Client: The target is a DUF6894 domain-containing protein from Bradyrhizobium.

Target sequence: MTRYHFWIVDHDRALDAIGRPVGDRDQALVHAKRLAIDLAESGQEYLGKGYAVVVLDDAGIEIHRESIDTAEKSG

Starting nanobody sequence: EVQLVESGGGLVQPGRSLTLSCAASGFTVSSYLMGWYRQAPGKQRELVAAIGNDATIYADSVKGRFTISRDNAKNSIYLQMNSLRPEDTALYYCAAAGFPNFSPRYWGQGTQVTVSS

Here is the predicted structure of the unmutated complex.
């Protein structure tokens, strides 16, 4: 069963794991965007620092990335 | 020169424990997403556990039984494997992921864990 994991990252580091793993790739992409938007709207803690939400599959491969700094603009 | 060297594998009976170690050189483990992966014969390599700056994640199949940890002073990561089962039999790899993306970039040679009666 494939699980998708979500990480808050900066340029160089995986900082924190967020959300619950999901088993559907399309849902993971949608969820990553929602997480990035939520983090951008939670205050200035995550803005302007190059943070992103990264999706890793169960082989550890980064399959998707949502920039936090641009999340509200892509809507 | 980047190197990852795994150790601690072996043959054990079901229900027993092992600790795997991974010593890194050429980079600082705290600066990378470090992980343990495993590959059983005829299967794809799968994530077992990963450790980032402030968080850890685990595959569903090992959660509650395995613990990843990091010792920055020894530039090493570990995998404590408890309540081992025959399906945990695999070649276990240490891996490091970082810039430009978080797919694993550096891999060790692997250490074999065999769980059998």
């Amino acid at each position: 069963m494939t699980r998708y994991h979500f990480w808050i990252v900066d340029h160089d580091r995986a900082l924190d794991a967020i959300g619950r793993p999901v088993g559907d790739r399309d849902q993971a992409l949608v969820h990553a965007k929602r997480l990035a938007i939520d983090l951008a709207e939670s205050g200035q803690e995550y803005l302007g620092k190059g943070y992103a939400v990264v999706v890793l599959d169960d082989a550890g491969i980064e399959i998707h990335r949502e920039s936090i700094d641009t999340a509200e603009k892509s809507g | 020169e980047v190197q990852l060297v795994e150790s601690g594998g072996g043959l054990v009976q079901p229900g027993r424990s092992l600790t795997l170690s991974c010593a890194a050189s050429g980079f600082t483990v705290s600066s990378y997403l470090m992980g343990w992966y495993r590959q059983a014969p005829g299967k794809q390599r799968e994530l077992v556990a990963a450790i980032g700056n402030d968080a850890t994640i685990y595959a569903d199949s090992v959660k509650g039984r395995f613990t990843i940890s990091r010792d920055n002073a020894k530039n090493s990561i570990y995998l404590q494997m408890n309540s081992l089962r025959p399906e945990d039999t695999a070649l276990y790899y240490c891996a490091a992921a970082g810039f430009p993306n978080f797919s694993p970039r550096y891999w060790g040679q692997g250490t074999q864990v065999t769980v059998s009666s």

Consultant: Every structure and binding effect discussed here is inferred by computation, not measured.

Client: Numbering sequentially along each chain, what happens with I57->Y and F99->R in the binder?

Consultant: This variant is expected to hurt. In CDR2, I57 rests against target H5 and W7, while F99 in CDR3 only grazes target H11 and D12. Tyrosine may be too bulky at 57, but the variant cannot be placed reliably, so its contacts are unknown. The starting design remains the baseline.

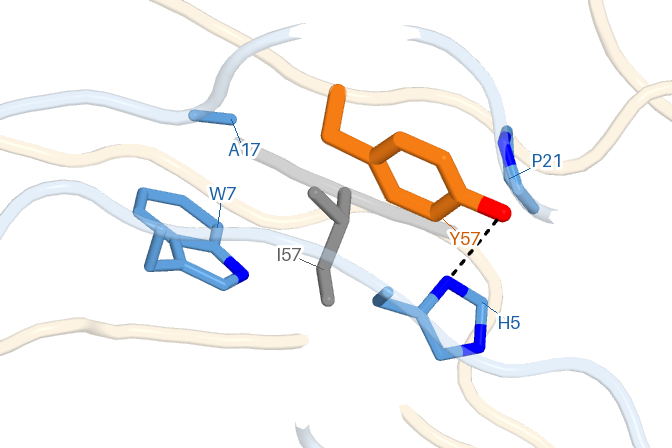
Binder I57->Y near target H5, W7 and A17, with the old side chain gray, the new one orange and target residues blue. In every panel, a dashed line is a polar contact in that particular model; the text counts only contacts that most of the models share.

Client: What about A97->S and P104->L?

Consultant: The calculation disfavors them. Both lie in CDR3, where A97 makes no lasting target contact and P104 just brushes target G60 and I61. The variant's placement is uncertain, and these sparse contacts do not explain the loss.

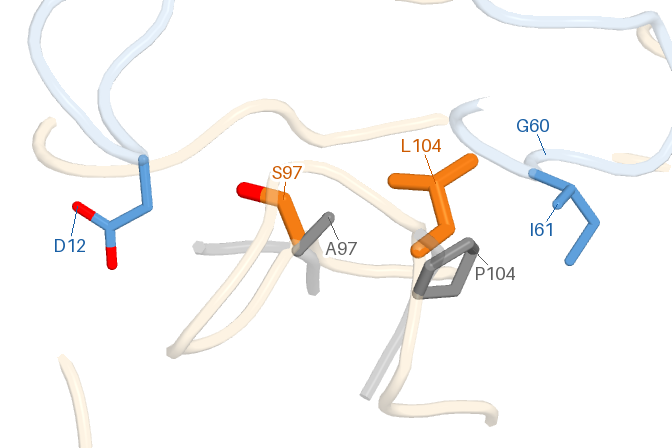
Binder P104->L and A97->S, with target D12, G60 and I61.

Client: And A97->S paired with G98->R?

Consultant: The modelled interface deteriorates. Binder G98 lies at the edge of target D12, so a positive charge looks plausible, yet no dependable binding arrangement emerges. The loop may need glycine's flexibility, though A97->S could also be responsible.

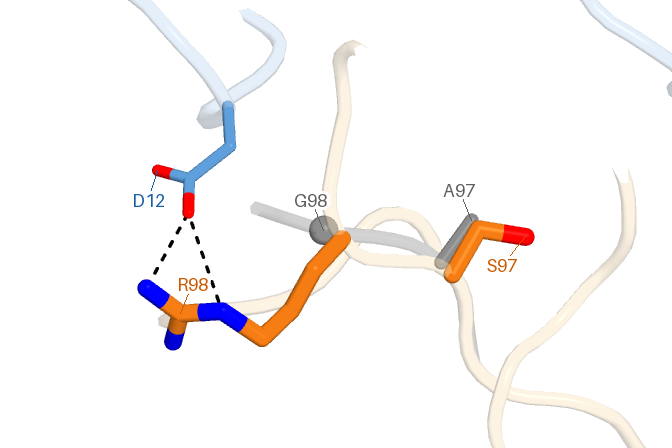
Binder G98->R and A97->S, with target D12.

Client: How do S31->I and D54->F fare?

Consultant: They are expected to hurt. In CDR1, S31 skims target D12 and R13, and in CDR2, D54 forms a backbone hydrogen bond with target L15. Both polar side chains become hydrophobic, but the prediction is too uncertain to show whether either finds a surface to cover.

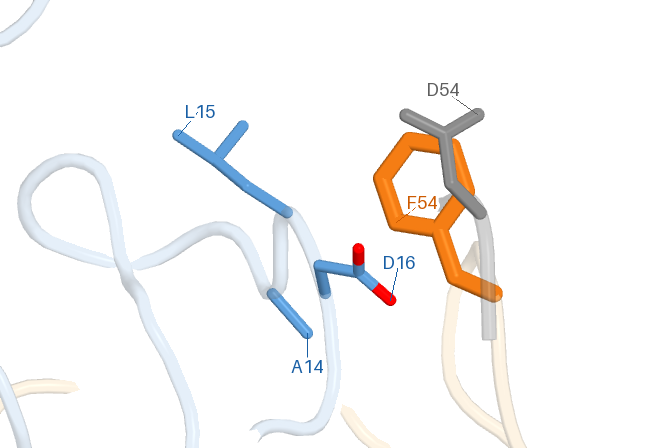
Binder D54->F beside target A14, L15 and D16.

Client: What do G98->K and F99->T do?

Consultant: The calculation strongly disfavors them. The original residues make only glancing contact around target H11 and D12, and the variant has no reliable placement. Neither variant with a positive charge at binder position 98 helps, so a nearby target aspartate seems insufficient reason to add one.

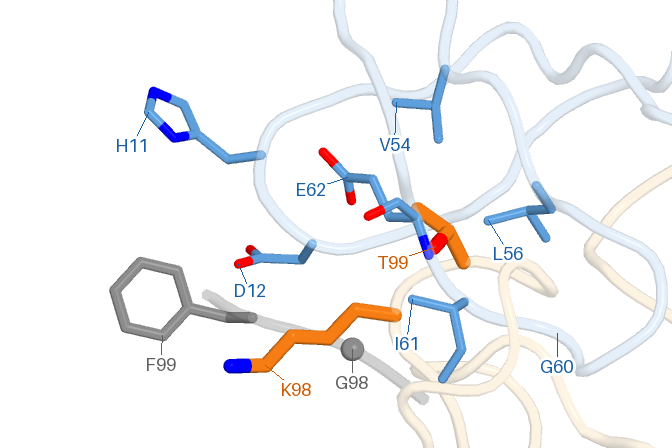
Binder G98->K and F99->T laid onto the earlier design's pose, with target residues including H11 and D12.

Client: What about P100->R with F102->L?

Consultant: The modelled interface improves, and this variant becomes the baseline. Where P100 merely grazes target R65, R100 hydrogen-bonds to it through the backbone. L102 keeps the backbone bond to target E62 and the packing against V9 and V54, but trades target D12, R13 and A14 for W7 and L56. Leucine plausibly suits that hydrophobic strand surface, though neither substitution is tested alone. Elsewhere, binder F99 settles against target D12, and binder D54 loses its bond to target L15.

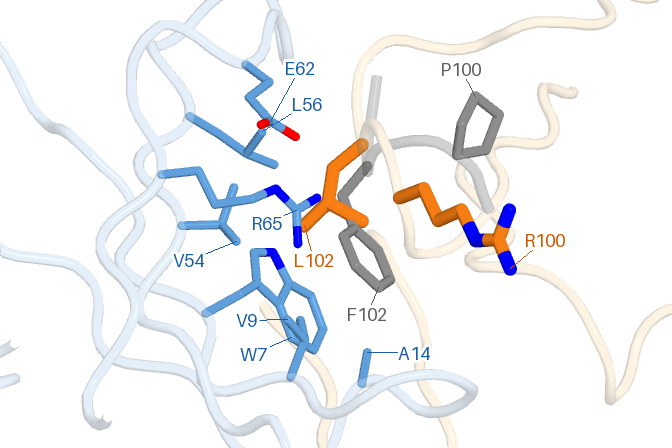
Binder F102->L and P100->R, with target W7, V9, V54, L56, E62 and R65.

Client: From there, what if N53->G accompanies the reversal L102->F?

Consultant: That is expected to hurt, so the baseline stands. Glycine gives up N53's packing against target R13 and its hydrogen bonds to A14, although binder D54 picks up a backbone bond there. F102 touches the same residues as leucine, but neighboring binder S103 loses its contacts with target I61 and E62, perhaps because the larger ring shifts the loop.

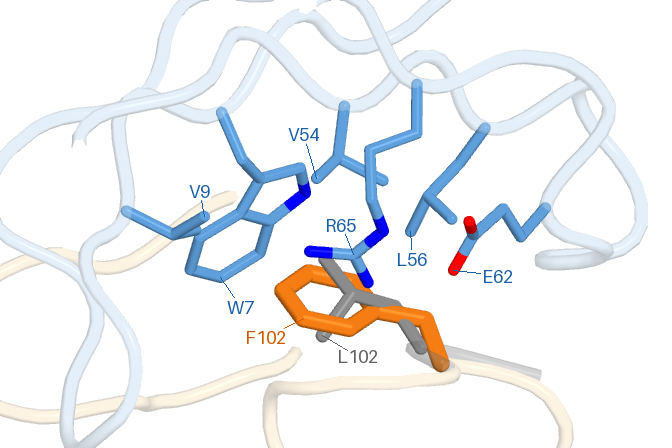
Binder L102->F among target W7, V9, V54 and L56.

Client: And N53->E with S103->Q?

Consultant: The modelled interface deteriorates sharply. In the baseline, N53 and S103 hydrogen-bond to the target backbone at A14 and E62, respectively. Longer side chains might not fit those spots, but the variant's contacts cannot be established.

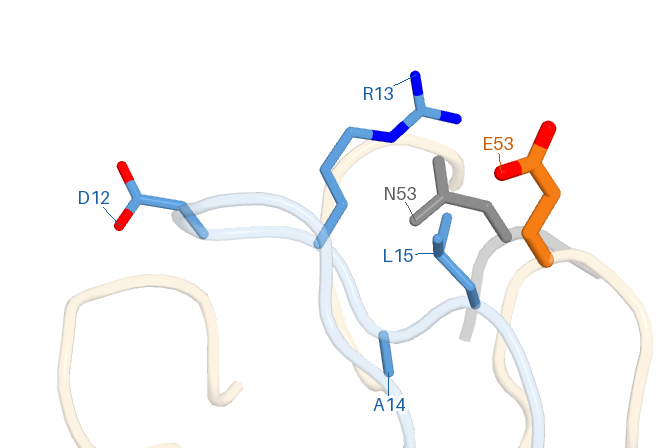
Binder N53->E near target D12, R13, A14 and L15.

Client: How about N53->G with I57->T?

Consultant: This pair is favored by the calculation and becomes the baseline. T57 still lies against target H5 and W7, and it adds a hydrogen bond to H5. Threonine is branched like isoleucine but carries a hydroxyl, which may suit the polar histidine. G53 again gives up the bonds to target A14, while binder A50 gains contact with target W7. Since N53->G appears in both a favored and a disfavored variant, its own effect is unclear.

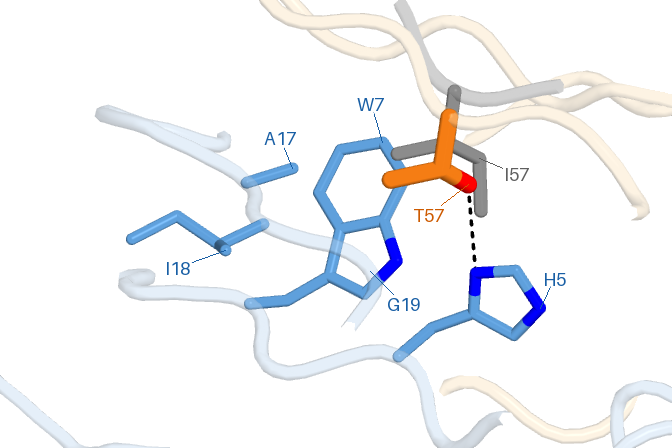
Binder I57->T beside target H5, W7 and A17.

Client: What follows from L33->V and T57->I?

Consultant: They are expected to hurt considerably. V33 still touches target W7, as leucine does. I57 contacts target H5, W7 and A17 but cannot supply the hydrogen bond to H5. That supports a role for the hydroxyl, although the shorter side chain at 33 may also cost something.

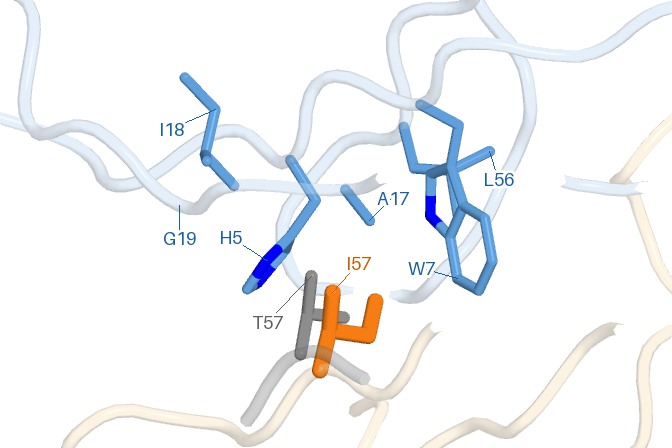
Binder T57->I, with target H5, W7 and A17.

Client: What about the binder substitutions A59->G and S103->N?

Consultant: They are expected to help, and both join the baseline. G59 only skims target R3 and H5, and N103 preserves serine's hydrogen bond to the backbone of target E62. Binder F99 also gains packing against target V9. The substituted positions change their contacts so little that the cause of the gain stays unclear.

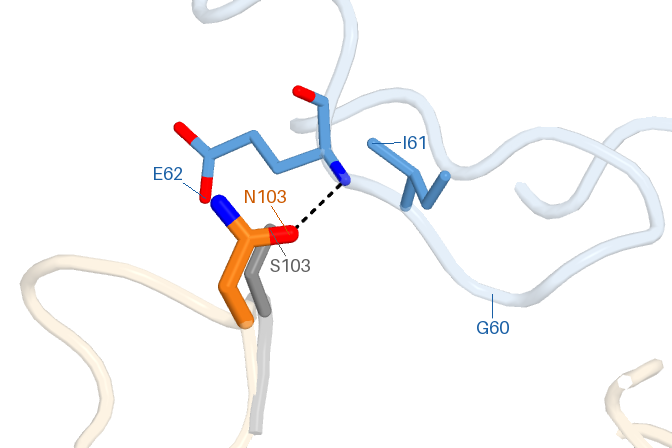
Binder S103->N near target G60, I61 and E62.

Client: And I51->N with G59->D?

Consultant: The calculation heavily disfavors this variant, even though D59 forms a salt bridge with target R3. N51 loses isoleucine's faint contact with target W7. Some contacts appear elsewhere, but binder L47, A55 and F99 lose their packing against target G60, A17 and V9, respectively. Position 51 usually faces a nanobody's core, so a polar residue there may unsettle CDR2.

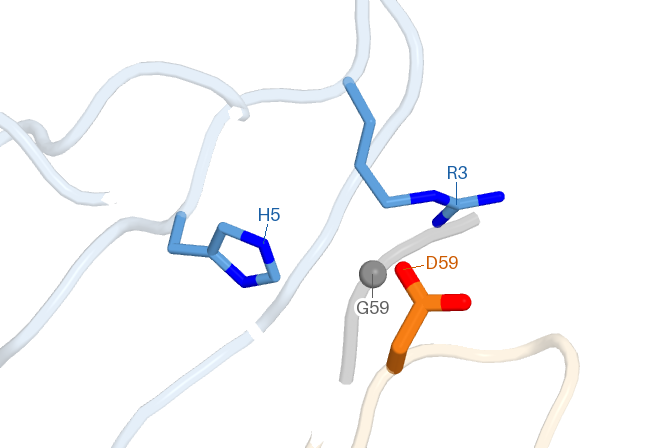
Binder G59->D, with target R3 and H5.

Client: Suppose G59->D comes with G52->N instead?

Consultant: The modelled interface deteriorates badly, leaving no trustworthy placement. Binder G52 sits close to target W7 and A14, where there may be little room for a side chain. G59->D is shared with the previous variant, however, so it could contribute to both losses.

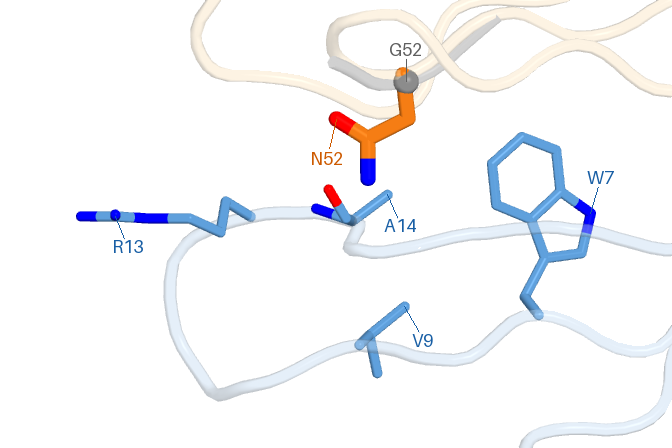
Binder G52->N laid onto the earlier design's pose, near target W7, V9, R13 and A14.

Client: How do F99->Y and R100->T turn out?

Consultant: The pair is strongly disfavored. In this baseline, F99 nestles against target V9, D12, R13 and A14, R100 touches and hydrogen-bonds to target H11, and both backbones bond to target R65. The new contacts are unresolved, but tyrosine's hydroxyl may be hard to accommodate, and threonine may fall short of the histidine.

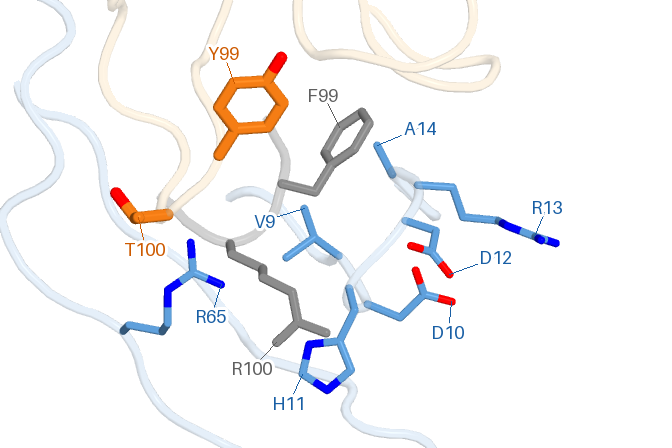
Binder F99->Y and R100->T laid onto the earlier design's pose, with target V9 through A14 and R65.

Client: What about F99->V and N101->S?

Consultant: They are expected to hurt greatly. Binder N101 makes only light contact with target E62 and R65, whereas F99 covers a stretch of target loop. Losing that broad ring is the likelier cause, though the variant's position is too uncertain to confirm it.

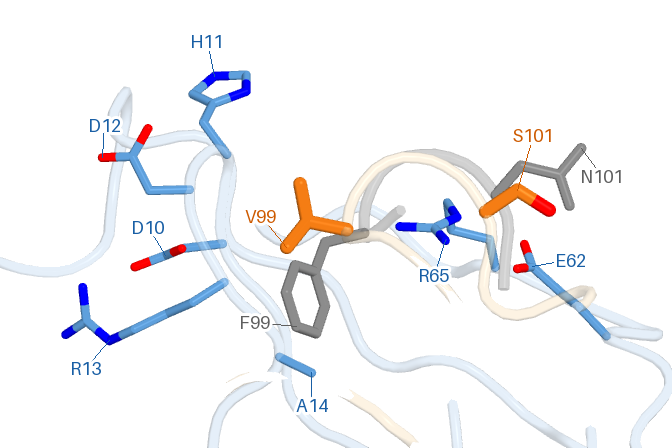
Binder F99->V and N101->S, with target D10 through A14, E62 and R65.

Client: And T57->L with N103->G?

Consultant: The modelled interface deteriorates severely, and no reliable arrangement emerges. Leucine lacks the hydroxyl that bonds to target H5, and glycine has no side chain to reach the backbone of target E62. Either loss could matter.

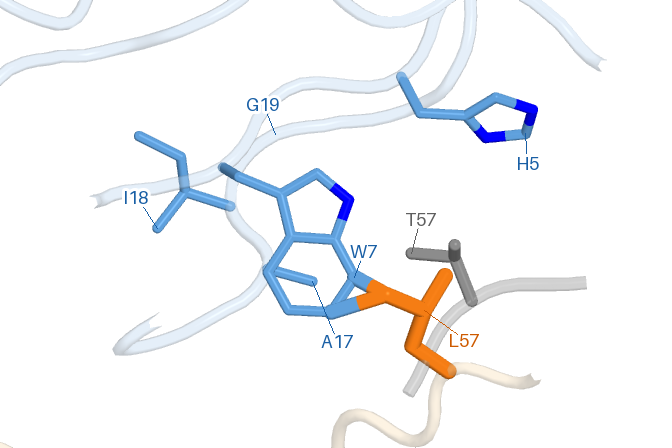
Binder T57->L beside target H5, W7 and A17.

Client: What happens with L33->Y and F99->L?

Consultant: The calculation disfavors them by a wide margin. Tyrosine might crowd target W7, against which binder L33 rests, and leucine lacks the flat face that F99 offers the target loop. Both ideas come from the baseline, since the variant cannot be positioned with confidence.

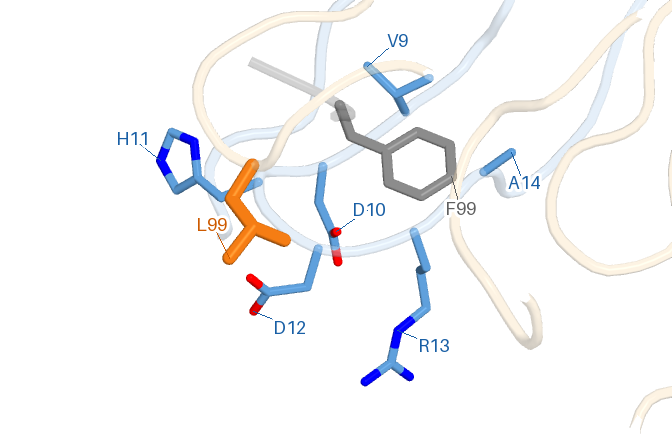
Binder F99->L laid onto the earlier design's pose, with target V9 through A14.

Client: How about L33->I and N103->H?

Consultant: This variant is expected to hurt substantially. I33 keeps contact with target W7 and adds A14, but H103 only brushes target G60 and E62, losing the hydrogen bond. Binder A55, T57 and F99 also lose their packing against target W7, A17 and V9, respectively, which suggests a disturbance across the interface.

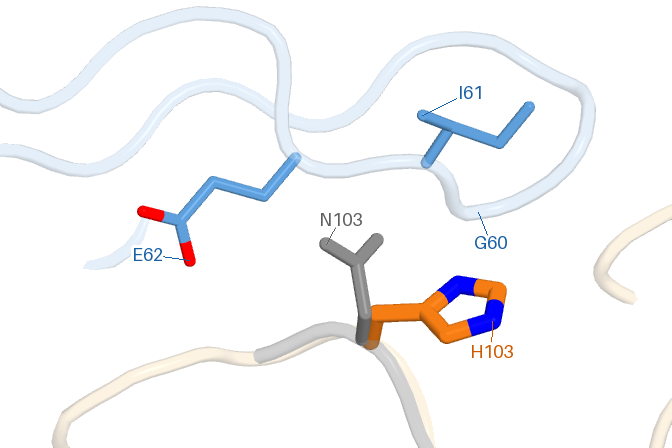
Binder N103->H near target G60, I61 and E62.

Client: And G52->V with A55->I?

Consultant: The modelled interface deteriorates markedly. Binder A55 fits against target W7, D16 and A17, and binder G52 borders target W7 and A14. Branched side chains may hold CDR2 away from this surface, although there is no dependable placement to show it.

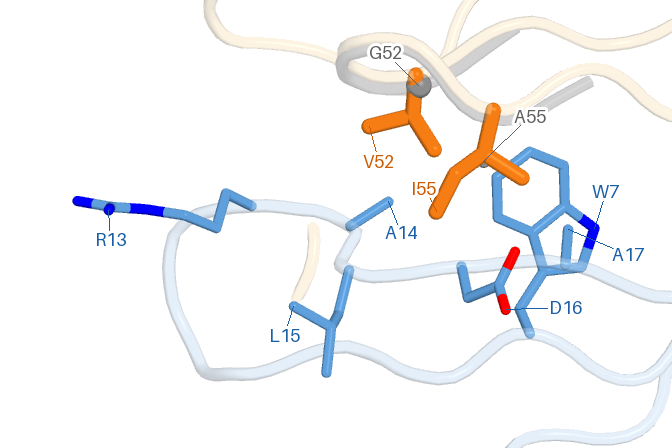
Binder A55->I and G52->V laid onto the earlier design's pose, with target W7, A14, D16 and A17.

Client: Which design comes out best overall?

Consultant: It is the baseline carrying N53->G, I57->T, A59->G, P100->R, F102->L and S103->N. The calculation favors it far above the start, and its interface is predicted with confidence.

Final sequence: EVQLVESGGGLVQPGRSLTLSCAASGFTVSSYLMGWYRQAPGKQRELVAAIGGDATTYGDSVKGRFTISRDNAKNSIYLQMNSLRPEDTALYYCAAAGFRNLNPRYWGQGTQVTVSS

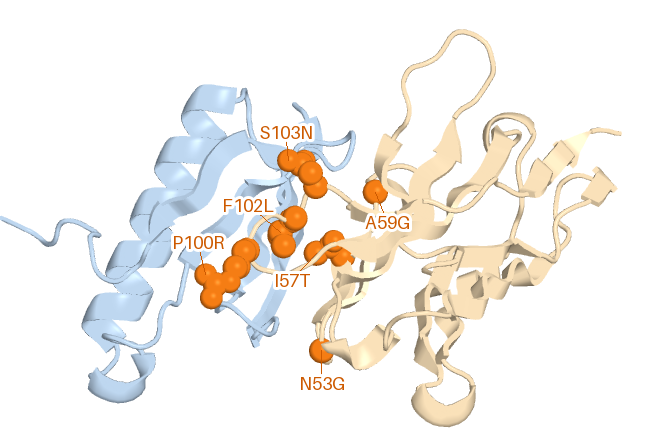
The whole final complex, with the target pale blue, the binder pale orange and side chains that differ from the start as orange spheres.

Client: So what does this target want from a binder?

Consultant: The predictions favor compact side chains around target W7, supplied by binder L33, A50, A55, T57 and L102, with the last extending to target V54 and L56. They also favor phenylalanine at binder 99, against target V9 and the adjoining loop.

Around that packing, they favor well-placed polar groups: binder T57 for target H5, R100 for target H11, and asparagine or serine at 103 for the backbone of target E62. The CDR3 backbone bonds to target E62 and R65. The framework contributes too, with binder L47 bonding to the backbone of target D58 and binder D60 forming a salt bridge with target R3.

The calculation disfavors variants that add bulk at binder 52, 55 or 98, replace L33 or F99, put a purely hydrophobic residue in place of T57, or put glutamine, histidine or glycine at 103. Variants adding a seemingly complementary charge at 59 or 98 are disfavored as well. Because the substitutions come in pairs, each of these single-position preferences remains an inference.